# Exploring side-chain replacements in a minibinder for a YbaB/EbfC protein

The target is a YbaB/EbfC DNA-binding family protein from Allokutzneria.

Target sequence: MFEARIVEFEQLKRDIDEKLEQVQFMTAALASERFQAWSQKRNVQAVVNGNGELLDIIVAKGALRSAHPHLLGPEVVEAVSAARGLAGAENRRRLRNIVPTMVPDDEER

Starting binder sequence: MDDDDDDELAAEIEEALKQVKVLQDKYAKLLEKVAEADGDGEKIAEAIKEYQREADAIIKSFPNPRIGKLLERLVQLQMAPLAALLRS

The two are predicted to dock like this:
């Protein structure tokens, strides 16, 4: 009885530690990947890595010549949010393979 | 000394295994709170801090720190998918 509980405890500890290593490897791999999205009006594109870090903002030709360049601010927020949504979805997909009980299911139809 | 130490260690290990299930349930409820907060960063941060405080209290309740370490690593693992969820 005592030996069985020690074995169960040590197996669980090892399983958790291995999953932590897999998550660390996944995080490092995602840092080198790129996710991109345009604002709905397509004046602004954002590029983030797989961990959601902002890498670039790209303004379409002609958008800076607009009489209303102050309207690009909301498009930047929109593009960044969309790009981070894509990165997050891939991050969650990979995490679901490592720790399925800790990631909410995405309802996909 | 051997028998008494084994009994206390066994009881502590058994409690730790029970607390794994407790923390998994609390984590599931944390995820529900995060979803209900609908992007409210202050509500989300407070819910996470509350979970972390509860988990820390449980971890520190174990006299043998090697045993409490199991739960600490579990919480550490839980924080990765939670951080990924918050980035979306």
């Amino acid at each position: 009885m005592f030996e069985a509980r020690i074995v169960e405890f040590e197996q669980l500890k090892r399983d958790i530690d291995e999953k932590l290593e897999q998550v660390q490897f996944m995080t490092a791999a995602l840092a080198s990947e790129r996710f991109q999205a345009w604002s709905q009006k397509r004046n602004v594109q954002a590029v983030v890595n797989g961990n959601g870090e902002l890498l670039d903002i790209i303004v379409a030709k002609g958008a800076l010549r607009s009489a209303h360049p102050h309207l690009l601010g909301p498009e930047v927020v929109e593009a960044v949010s969309a790009a981070r949504g894509l990165a997050g979805a891939e991050n969650r997909r990979r995490l679901r393979n490592i720790v399925p009980t800790m990631v909410p299911d995405d309802e996909e139809r | 000394m051997d028998d008494d130490d084994d009994d206390e260690l066994a009881a502590e290990i058994e409690e730790a295994l029970k607390q794994v299930k407790v923390l998994q349930d609390k984590y599931a409820k944390l995820l529900e709170k995060v979803a209900e907060a609908d992007g409210d960063g202050e509500k989300i941060a407070e819910a996470i801090k509350e979970y972390q405080r509860e988990a820390d209290a449980i971890i520190k309740s174990f006299p043998n720190p090697r045993i409490g370490k199991l739960l600490e690593r579990l919480v550490q693992l839980q924080m990765a998918p939670l951080a990924a969820l918050l980035r979306s």

All structures and binding effects described here are computed, and none has been tested by experiment.

## Leu17 to Arg

Replacing Leu17 with Arg in the binder's first helix sharply reduces predicted binding relative to the starting design. Leu17 rests against target Glu8, so a positive charge might look attractive, yet the variant cannot be placed reliably on the target. The site may need a hydrophobic side chain despite the nearby acid. The starting design remains the current lead.

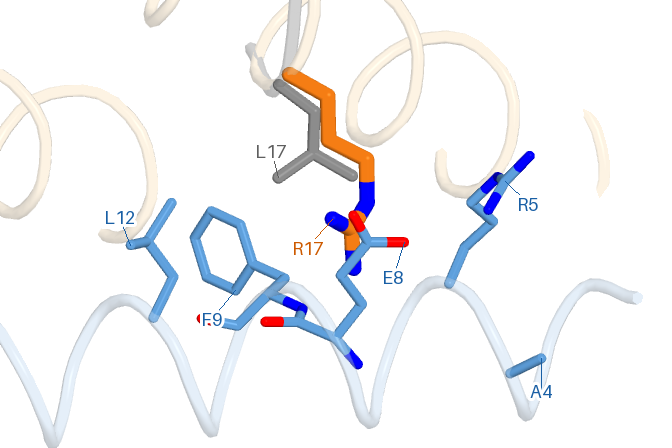
Leu17 to Arg, overlaid on the earlier pose, with the old side chain in gray, the new one in orange, and target Arg5, Glu8, Phe9 and Leu12 in blue. Each close-up shows one of several predicted models, with close polar atoms joined by dashes; the text counts only contacts that most of the models share.

## Arg73 to Asn

With Arg73 to Asn in the binder's third helix, predicted affinity increases. Arginine forms a salt bridge with target Asp17 and lies against target Leu20. Asparagine keeps both partners, meeting the aspartate with a hydrogen bond. A short amide has less flexibility to lose on binding, which may help.

Elsewhere, binder Arg66 and Pro81 gain contact with target Lys13 and Val103, respectively, while binder Arg87 loses packing against target Asn51. This variant becomes the current lead.

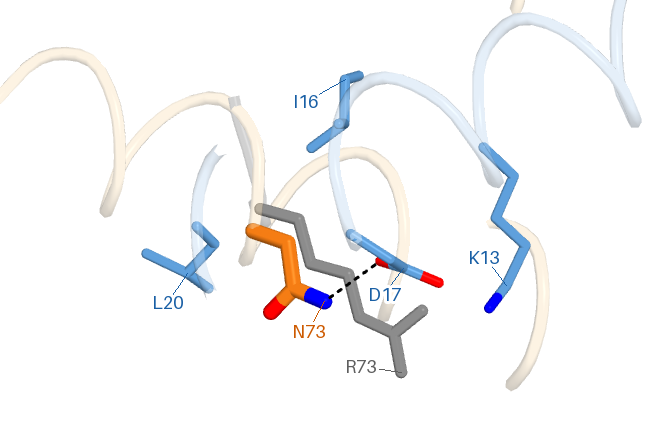
Arg73 to Asn beside target Lys13, Ile16, Asp17 and Leu20.

## Gln78 to Tyr

Gln78 to Tyr, also in the binder's third helix, is computed to be unfavorable. Both side chains touch target Met102, and binder Arg87 regains its packing against target Asn51, so the contacts do not explain the decline. The current lead keeps Gln78.

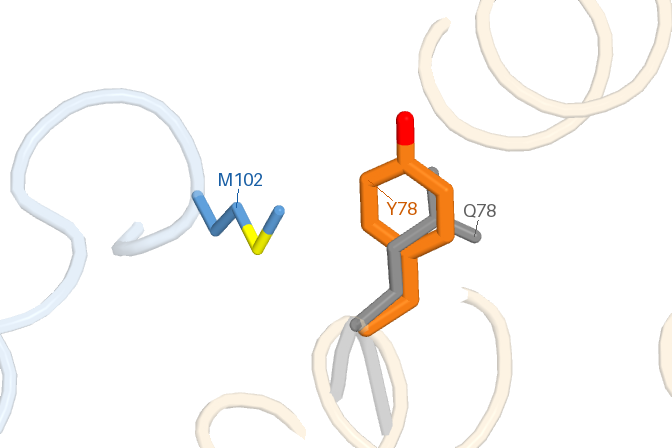
Gln78 to Tyr next to target Met102.

## Ala10 to Asn, Ile67 to Met and Asn73 to Ile

Predicted affinity decreases when Ala10 to Asn in the binder's first helix joins Ile67 to Met and Asn73 to Ile in the third. Position 10 leaves target Phe2 and only grazes Arg5, while position 67 stays on target Phe9. Ile73 cannot hydrogen-bond to target Asp17 and shifts from Leu20 to Ile16, which binder Leu70 no longer touches. Losing the polar interaction is a plausible cost, though the replacements are not separated. None is kept.

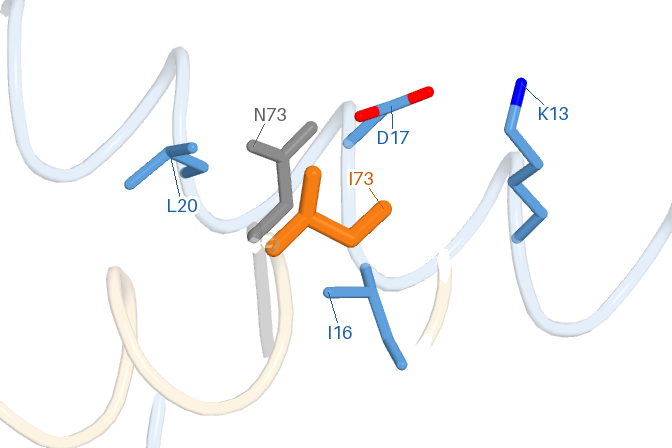
Asn73 to Ile among target Lys13, Ile16, Asp17 and Leu20.

## Tyr27 to Met

Tyr27 to Met in the binder's first helix reduces predicted binding. Tyrosine both lies against target Met102 and hydrogen-bonds to its backbone, whereas methionine finds no lasting partner. Contacts with target Val23, Val103 and Pro104 also disappear, although binder Ala80 reaches target Leu95. The rigid ring and its hydroxyl probably help anchor this region, and Tyr27 stays.

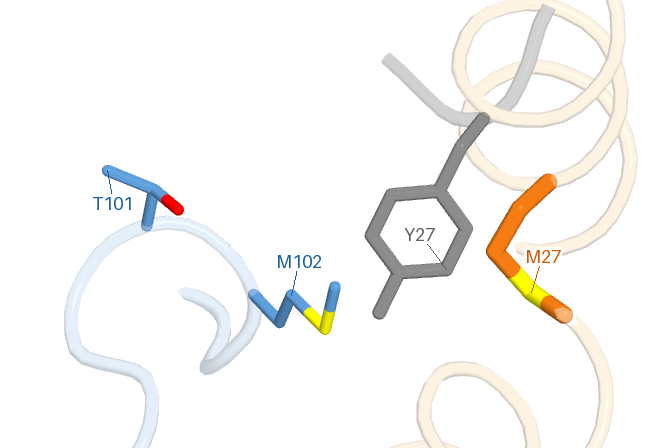
Tyr27 to Met near target Thr101 and Met102.

## Ala10 to Val, Leu74 to Ala and Pro81 to Phe

Combining Ala10 to Val with the third-helix replacements Leu74 to Ala and Pro81 to Phe greatly decreases the binder's predicted affinity. Position 10 moves from target Phe2 to Arg5. Ala74 still meets target Ile16, but offers less hydrophobic surface. Phe81 keeps target Val103 and trades Met102 for Leu95.

Binder Tyr27 also loses its hold on target Met102, and binder Val20 leaves target Leu12. Removing bulk at one site while adding it at another may disturb how the helices sit. The variant is dropped.

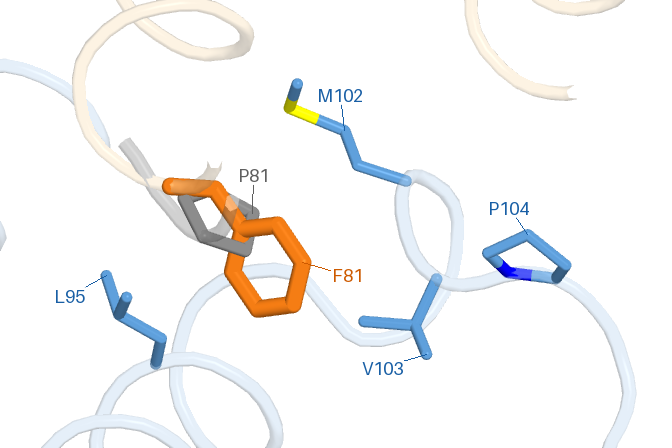
Pro81 to Phe with target Leu95, Met102, Val103 and Pro104.

## Leu31 to Arg and Leu77 to Met

Leu31 to Arg in the binder's first helix, paired with Leu77 to Met in the third, is computed to be strongly unfavorable. Position 31 exchanges nonpolar contact with target Pro104 for a hydrogen bond to the backbone of target Thr101. Leu77 nestles among target Lys19, Leu20, Val23, Val99 and Met102; methionine reaches Ile16 but gives up Leu20 and Val23. Either loss of hydrophobic packing could be responsible, and both leucines are retained.

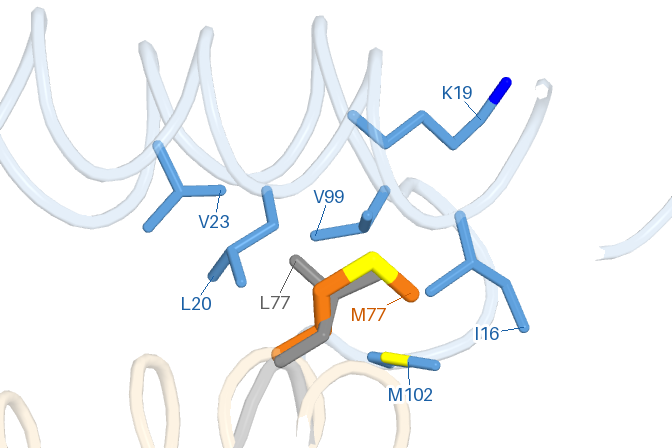
Leu77 to Met amid target Ile16, Lys19, Leu20, Val23, Val99 and Met102.

## Ala10 to Arg, Leu17 to Phe and Leu70 to Ala

Predicted binding is essentially unchanged when the binder takes Ala10 to Arg, Leu17 to Phe and Leu70 to Ala together. Arg10 leaves target Phe2 for a salt bridge with Glu3. Phe17 keeps the target contacts that leucine makes in the current lead, Arg5, Glu8 and Phe9, and adds Leu12. In the third helix, the small Ala70 retains target Phe9 and Lys13 but loses Leu12 and Ile16. Gains and losses may cancel, and the variant is not carried forward.

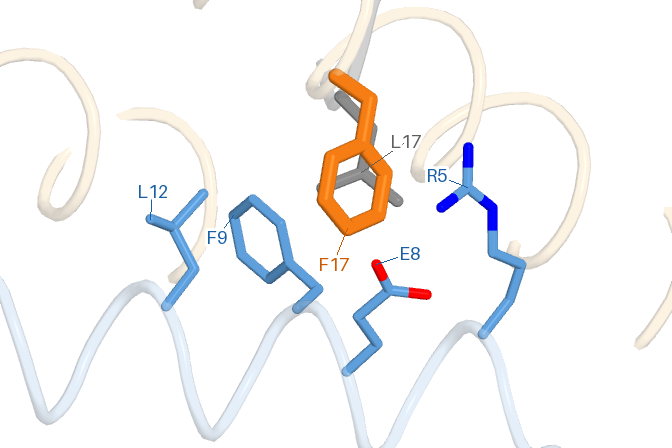
Leu17 to Phe against target Arg5, Glu8, Phe9 and Leu12.

## Ile13 to Trp and Ala84 to Ser

Ile13 to Trp in the binder's first helix and Ala84 to Ser in the third together decrease predicted affinity. Tryptophan keeps target Ile6 and Phe9 while swapping Arg5 for Phe2. Ala84 only brushes target Asn91 and Leu95, whereas serine hydrogen-bonds to Asn91. The contacts show no clear cause, although a new hydrogen bond does not always repay the cost of taking polar groups out of water. The current lead stands.

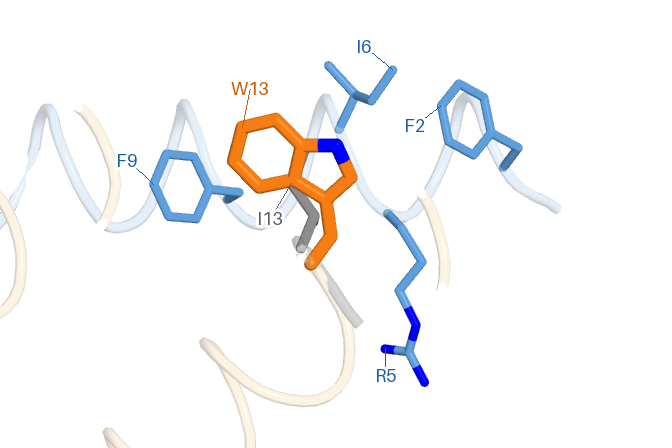
Ile13 to Trp beside target Phe2, Arg5, Ile6 and Phe9.

## Leu77 to Arg

Predicted binding is greatly reduced by changing binder Leu77 to Arg. Leucine occupies a largely hydrophobic site that includes target Leu20, Val23, Val99 and Met102, and the variant yields no dependable model of the complex. Burying a positive charge there, close to target Lys19, would probably be costly. Leu77 is kept.

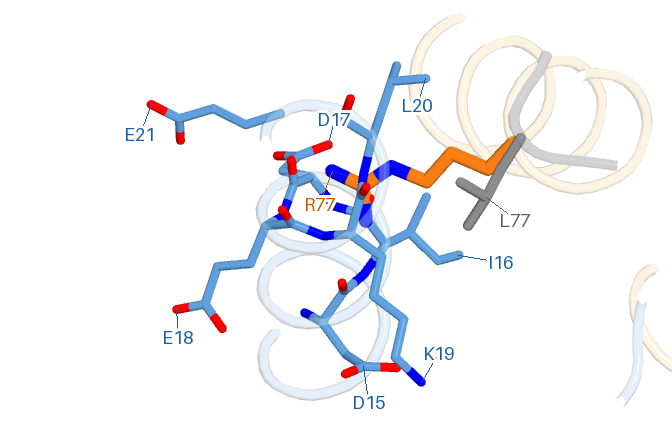
Leu77 to Arg, overlaid on the earlier pose, near target Ile16, Asp17, Lys19 and Leu20.

## Leu70 to Phe and Leu77 to Met

A variant with Leu70 to Phe and Leu77 to Met in the binder's third helix shows a large decrease in predicted affinity. Phe70 holds target Phe9, Leu12 and Lys13 but loses Ile16. Met77 picks up target Ile16 and again loses Val23, while binder Leu31 parts from target Pro104. A second steep decline with Met77 suggests that branched leucine fits better, though Phe70 may contribute. Neither replacement is adopted.

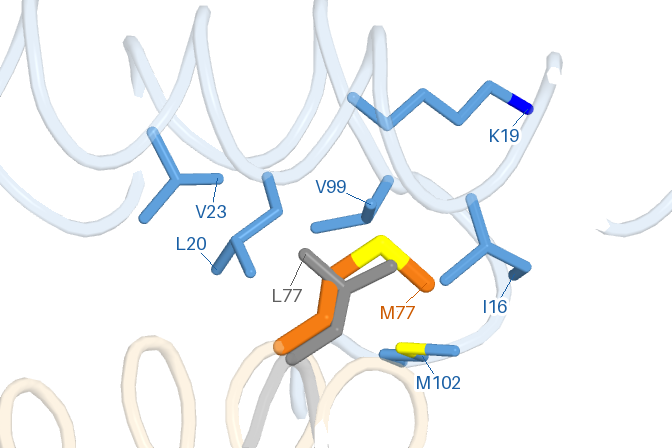
Leu77 to Met with target Ile16, Lys19, Leu20, Val23, Val99 and Met102.

## Ile67 to Ala and Gln78 to Met

The binder's third-helix pair Ile67 to Ala and Gln78 to Met is computed to be unfavorable. The two positions keep their respective target partners, Phe9 and Met102. However, binder Tyr27 loses both its hydrogen bond and its packing at target Met102, and binder Leu77 trades target Val23 for Ile16. The cost may therefore arise at residues that are not themselves replaced. The variant is set aside.

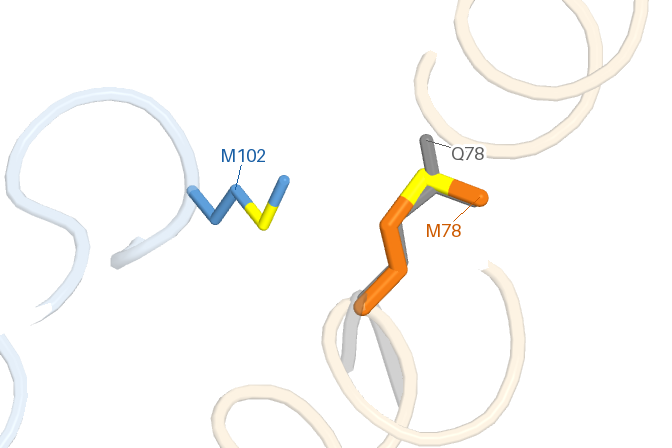
Gln78 to Met alongside target Met102.

## Leu74 to Asn, Leu77 to Met and Ala80 to Thr

Predicted affinity decreases steeply with Leu74 to Asn, Leu77 to Met and Ala80 to Thr, on successive turns of the binder's third helix. In the current lead, Leu74 covers target Ile16, Leu77 fills its hydrophobic site, and Ala80 lightly touches target Val23 and Leu95. The variant has no trustworthy bound arrangement, so its contacts are unknown. Making this nonpolar stripe more polar may compound any cost of Met77. All three replacements are discarded.

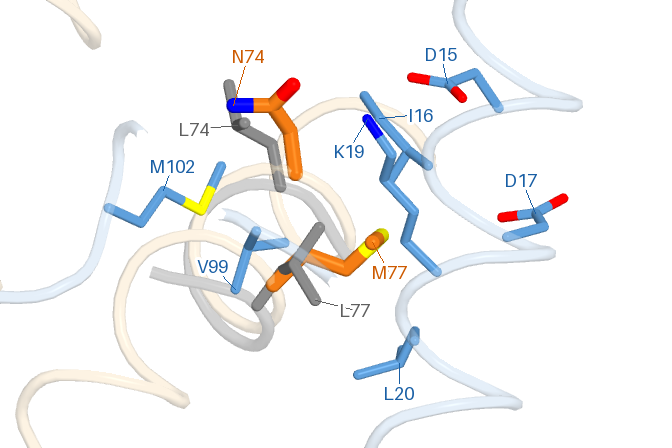
Leu77 to Met and Leu74 to Asn, overlaid on the earlier pose, near target Ile16, Lys19, Leu20, Val99 and Met102.

## Asn73 to Lys and Ala80 to Leu

Changing binder Asn73 to Lys and Ala80 to Leu reduces predicted binding. Lys73 restores a salt bridge to target Asp17 and keeps Leu20, while Leu80 makes firmer contact with target Val23. Meanwhile, binder Arg66 loses its salt bridge to target Glu10 and its contact with Lys13. As with the original arginine, a long cation at position 73 may suit the interface less well than asparagine, but Leu80 could also be responsible. The current lead is retained.

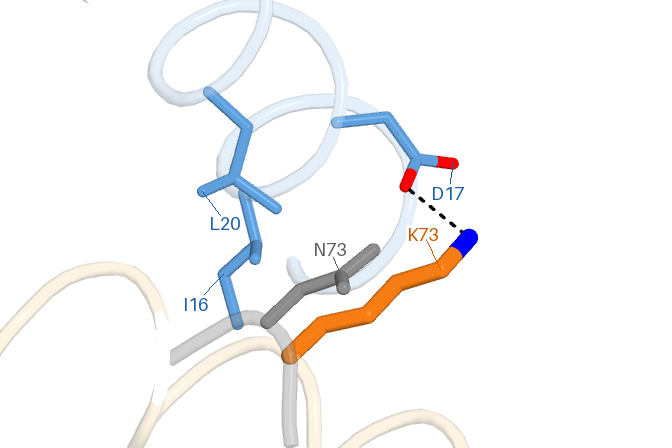
Asn73 to Lys facing target Ile16, Asp17 and Leu20.

## Leu17 to Phe and Pro81 to Val

With binder Leu17 to Phe and Pro81 to Val, predicted binding is improved. The larger Phe17 again adds target Leu12 to Arg5, Glu8 and Phe9. Val81 keeps target Met102 and exchanges Val103 for Val23 and Leu95; unlike proline, it also has a backbone NH for helical hydrogen bonding.

Binder Leu85 now reaches target Leu95 and Pro104, and binder Arg87 hydrogen-bonds to target Thr27, although binder Ile13 and Asn73 slip off target Arg5 and Leu20. Broader hydrophobic coverage plausibly explains the gain, but neither replacement is tested alone. Both enter the current lead, alongside Asn73.

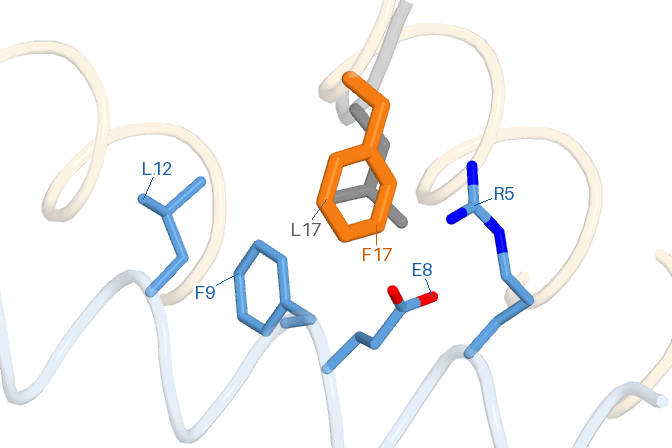
Leu17 to Phe among target Arg5, Glu8, Phe9 and Leu12.

## Asp6 to Glu, Ala84 to Ile and Arg87 to Lys

Asp6 to Glu early in the binder's first helix, with Ala84 to Ile and Arg87 to Lys late in the third, is computed to be favorable. Position 6 stays against target Phe2. Ile84 settles onto target Met26, Asn91 and Leu95, which alanine scarcely reaches. Lys87 preserves the hydrogen bond to target Asn51, loses the one to Thr27 and gains contact with Leu30. Binder Asn73 also returns to target Leu20.

Filling the space at position 84 is an appealing explanation, though its share cannot be isolated. All three replacements are carried into the current lead.

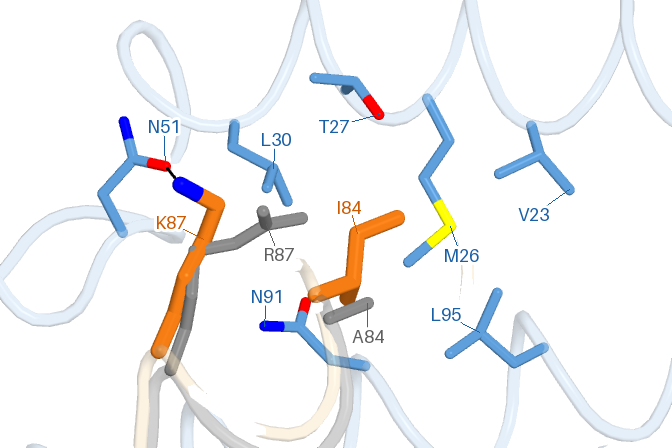
Ala84 to Ile and Arg87 to Lys with target Met26, Thr27, Leu30, Asn51, Asn91 and Leu95.

## Leu70 to Val

Shortening binder Leu70 to Val leaves predicted binding about the same. Valine keeps target Phe9 and Lys13 but falls short of Leu12 and Ile16. Binder Ile13 and Ala16 gain contact with target Phe9, and binder Arg66 moves away from the like-charged target Lys13, which may compensate. The current lead keeps Leu70.

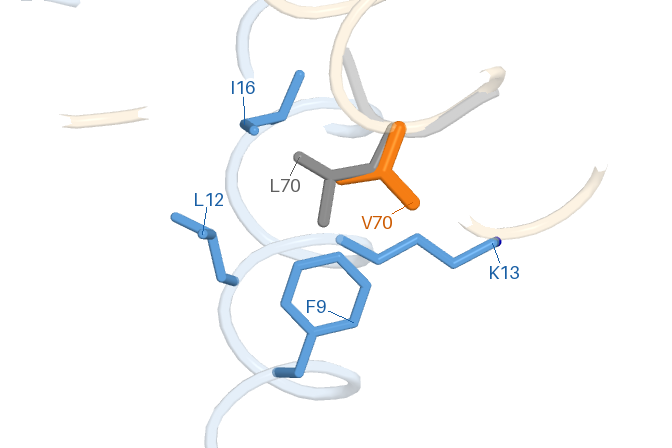
Leu70 to Val beside target Phe9, Leu12, Lys13 and Ile16.

## Leu70 to Met

Leu70 to Met in the binder is computed to be roughly neutral. Methionine, similar in size and also hydrophobic, reproduces leucine's contacts with target Phe9, Leu12, Lys13 and Ile16. This site appears to tolerate some variation in shape, and the replacement is not taken up.

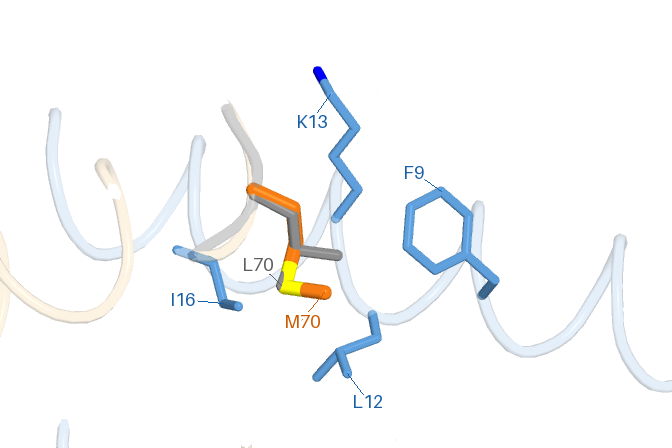
Leu70 to Met against target Phe9, Leu12, Lys13 and Ile16.

## Arg66 to Asn

Predicted affinity is effectively unchanged by Arg66 to Asn in the binder's third helix. Arginine forms a salt bridge with target Glu10 but also lies against the positive target Lys13. Asparagine merely skims target Phe9 and Lys13. Removing an attraction and a repulsion together may balance out, and Arg66 remains.

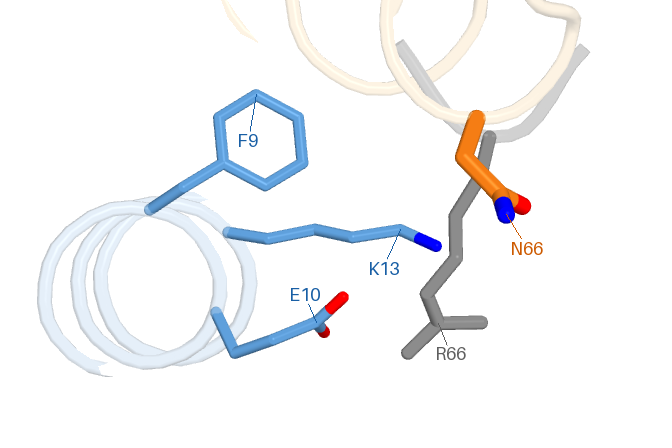
Arg66 to Asn near target Phe9, Glu10 and Lys13.

## The resulting design

The best design carries Asp6 to Glu, Leu17 to Phe, Arg73 to Asn, Pro81 to Val, Ala84 to Ile and Arg87 to Lys. Its predicted binding is greatly improved over the start, and its interface is modeled with confidence.

Final binder sequence: MDDDDEDELAAEIEEAFKQVKVLQDKYAKLLEKVAEADGDGEKIAEAIKEYQREADAIIKSFPNPRIGKLLENLVQLQMAVLAILLKS

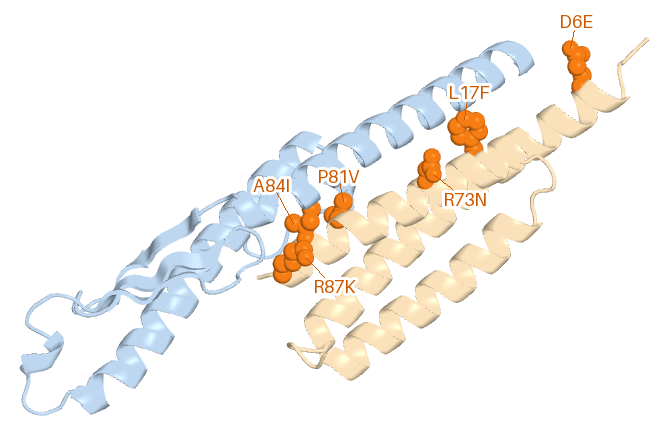
The final complex, with the target in pale blue, the binder in pale orange and the side chains that differ from the start as orange spheres.

## What this target wants from a binder

The predictions favor a mostly hydrophobic face built from the binder's first and third helices. Leu77 appears central, bridging target Leu20 and Val23 to Val99 and Met102, with binder Leu74 on target Ile16 nearby. The favored combinations place an aromatic ring at binder position 17, against target Phe9 and Leu12, and branched nonpolar side chains at binder positions 81 and 84, around target Val23, Met26 and Leu95.

The preferred polar contacts are specific: binder Tyr27 to the backbone of target Met102, and a short, neutral Asn73 to target Asp17. Binder Lys87 maintains a hydrogen bond to target Asn51. There is more freedom at binder position 70, which accepts valine or methionine, and at position 66, which accepts asparagine.

The predictions argue against arginine at binder positions 17 and 77, tyrosine at 78, and changes that detach Tyr27. Every variant that replaces Leu77 or Leu74 has greatly reduced predicted binding, though most carry other replacements too. An added salt bridge or hydrogen bond is not enough to expect a gain, especially when hydrophobic packing is given up for it.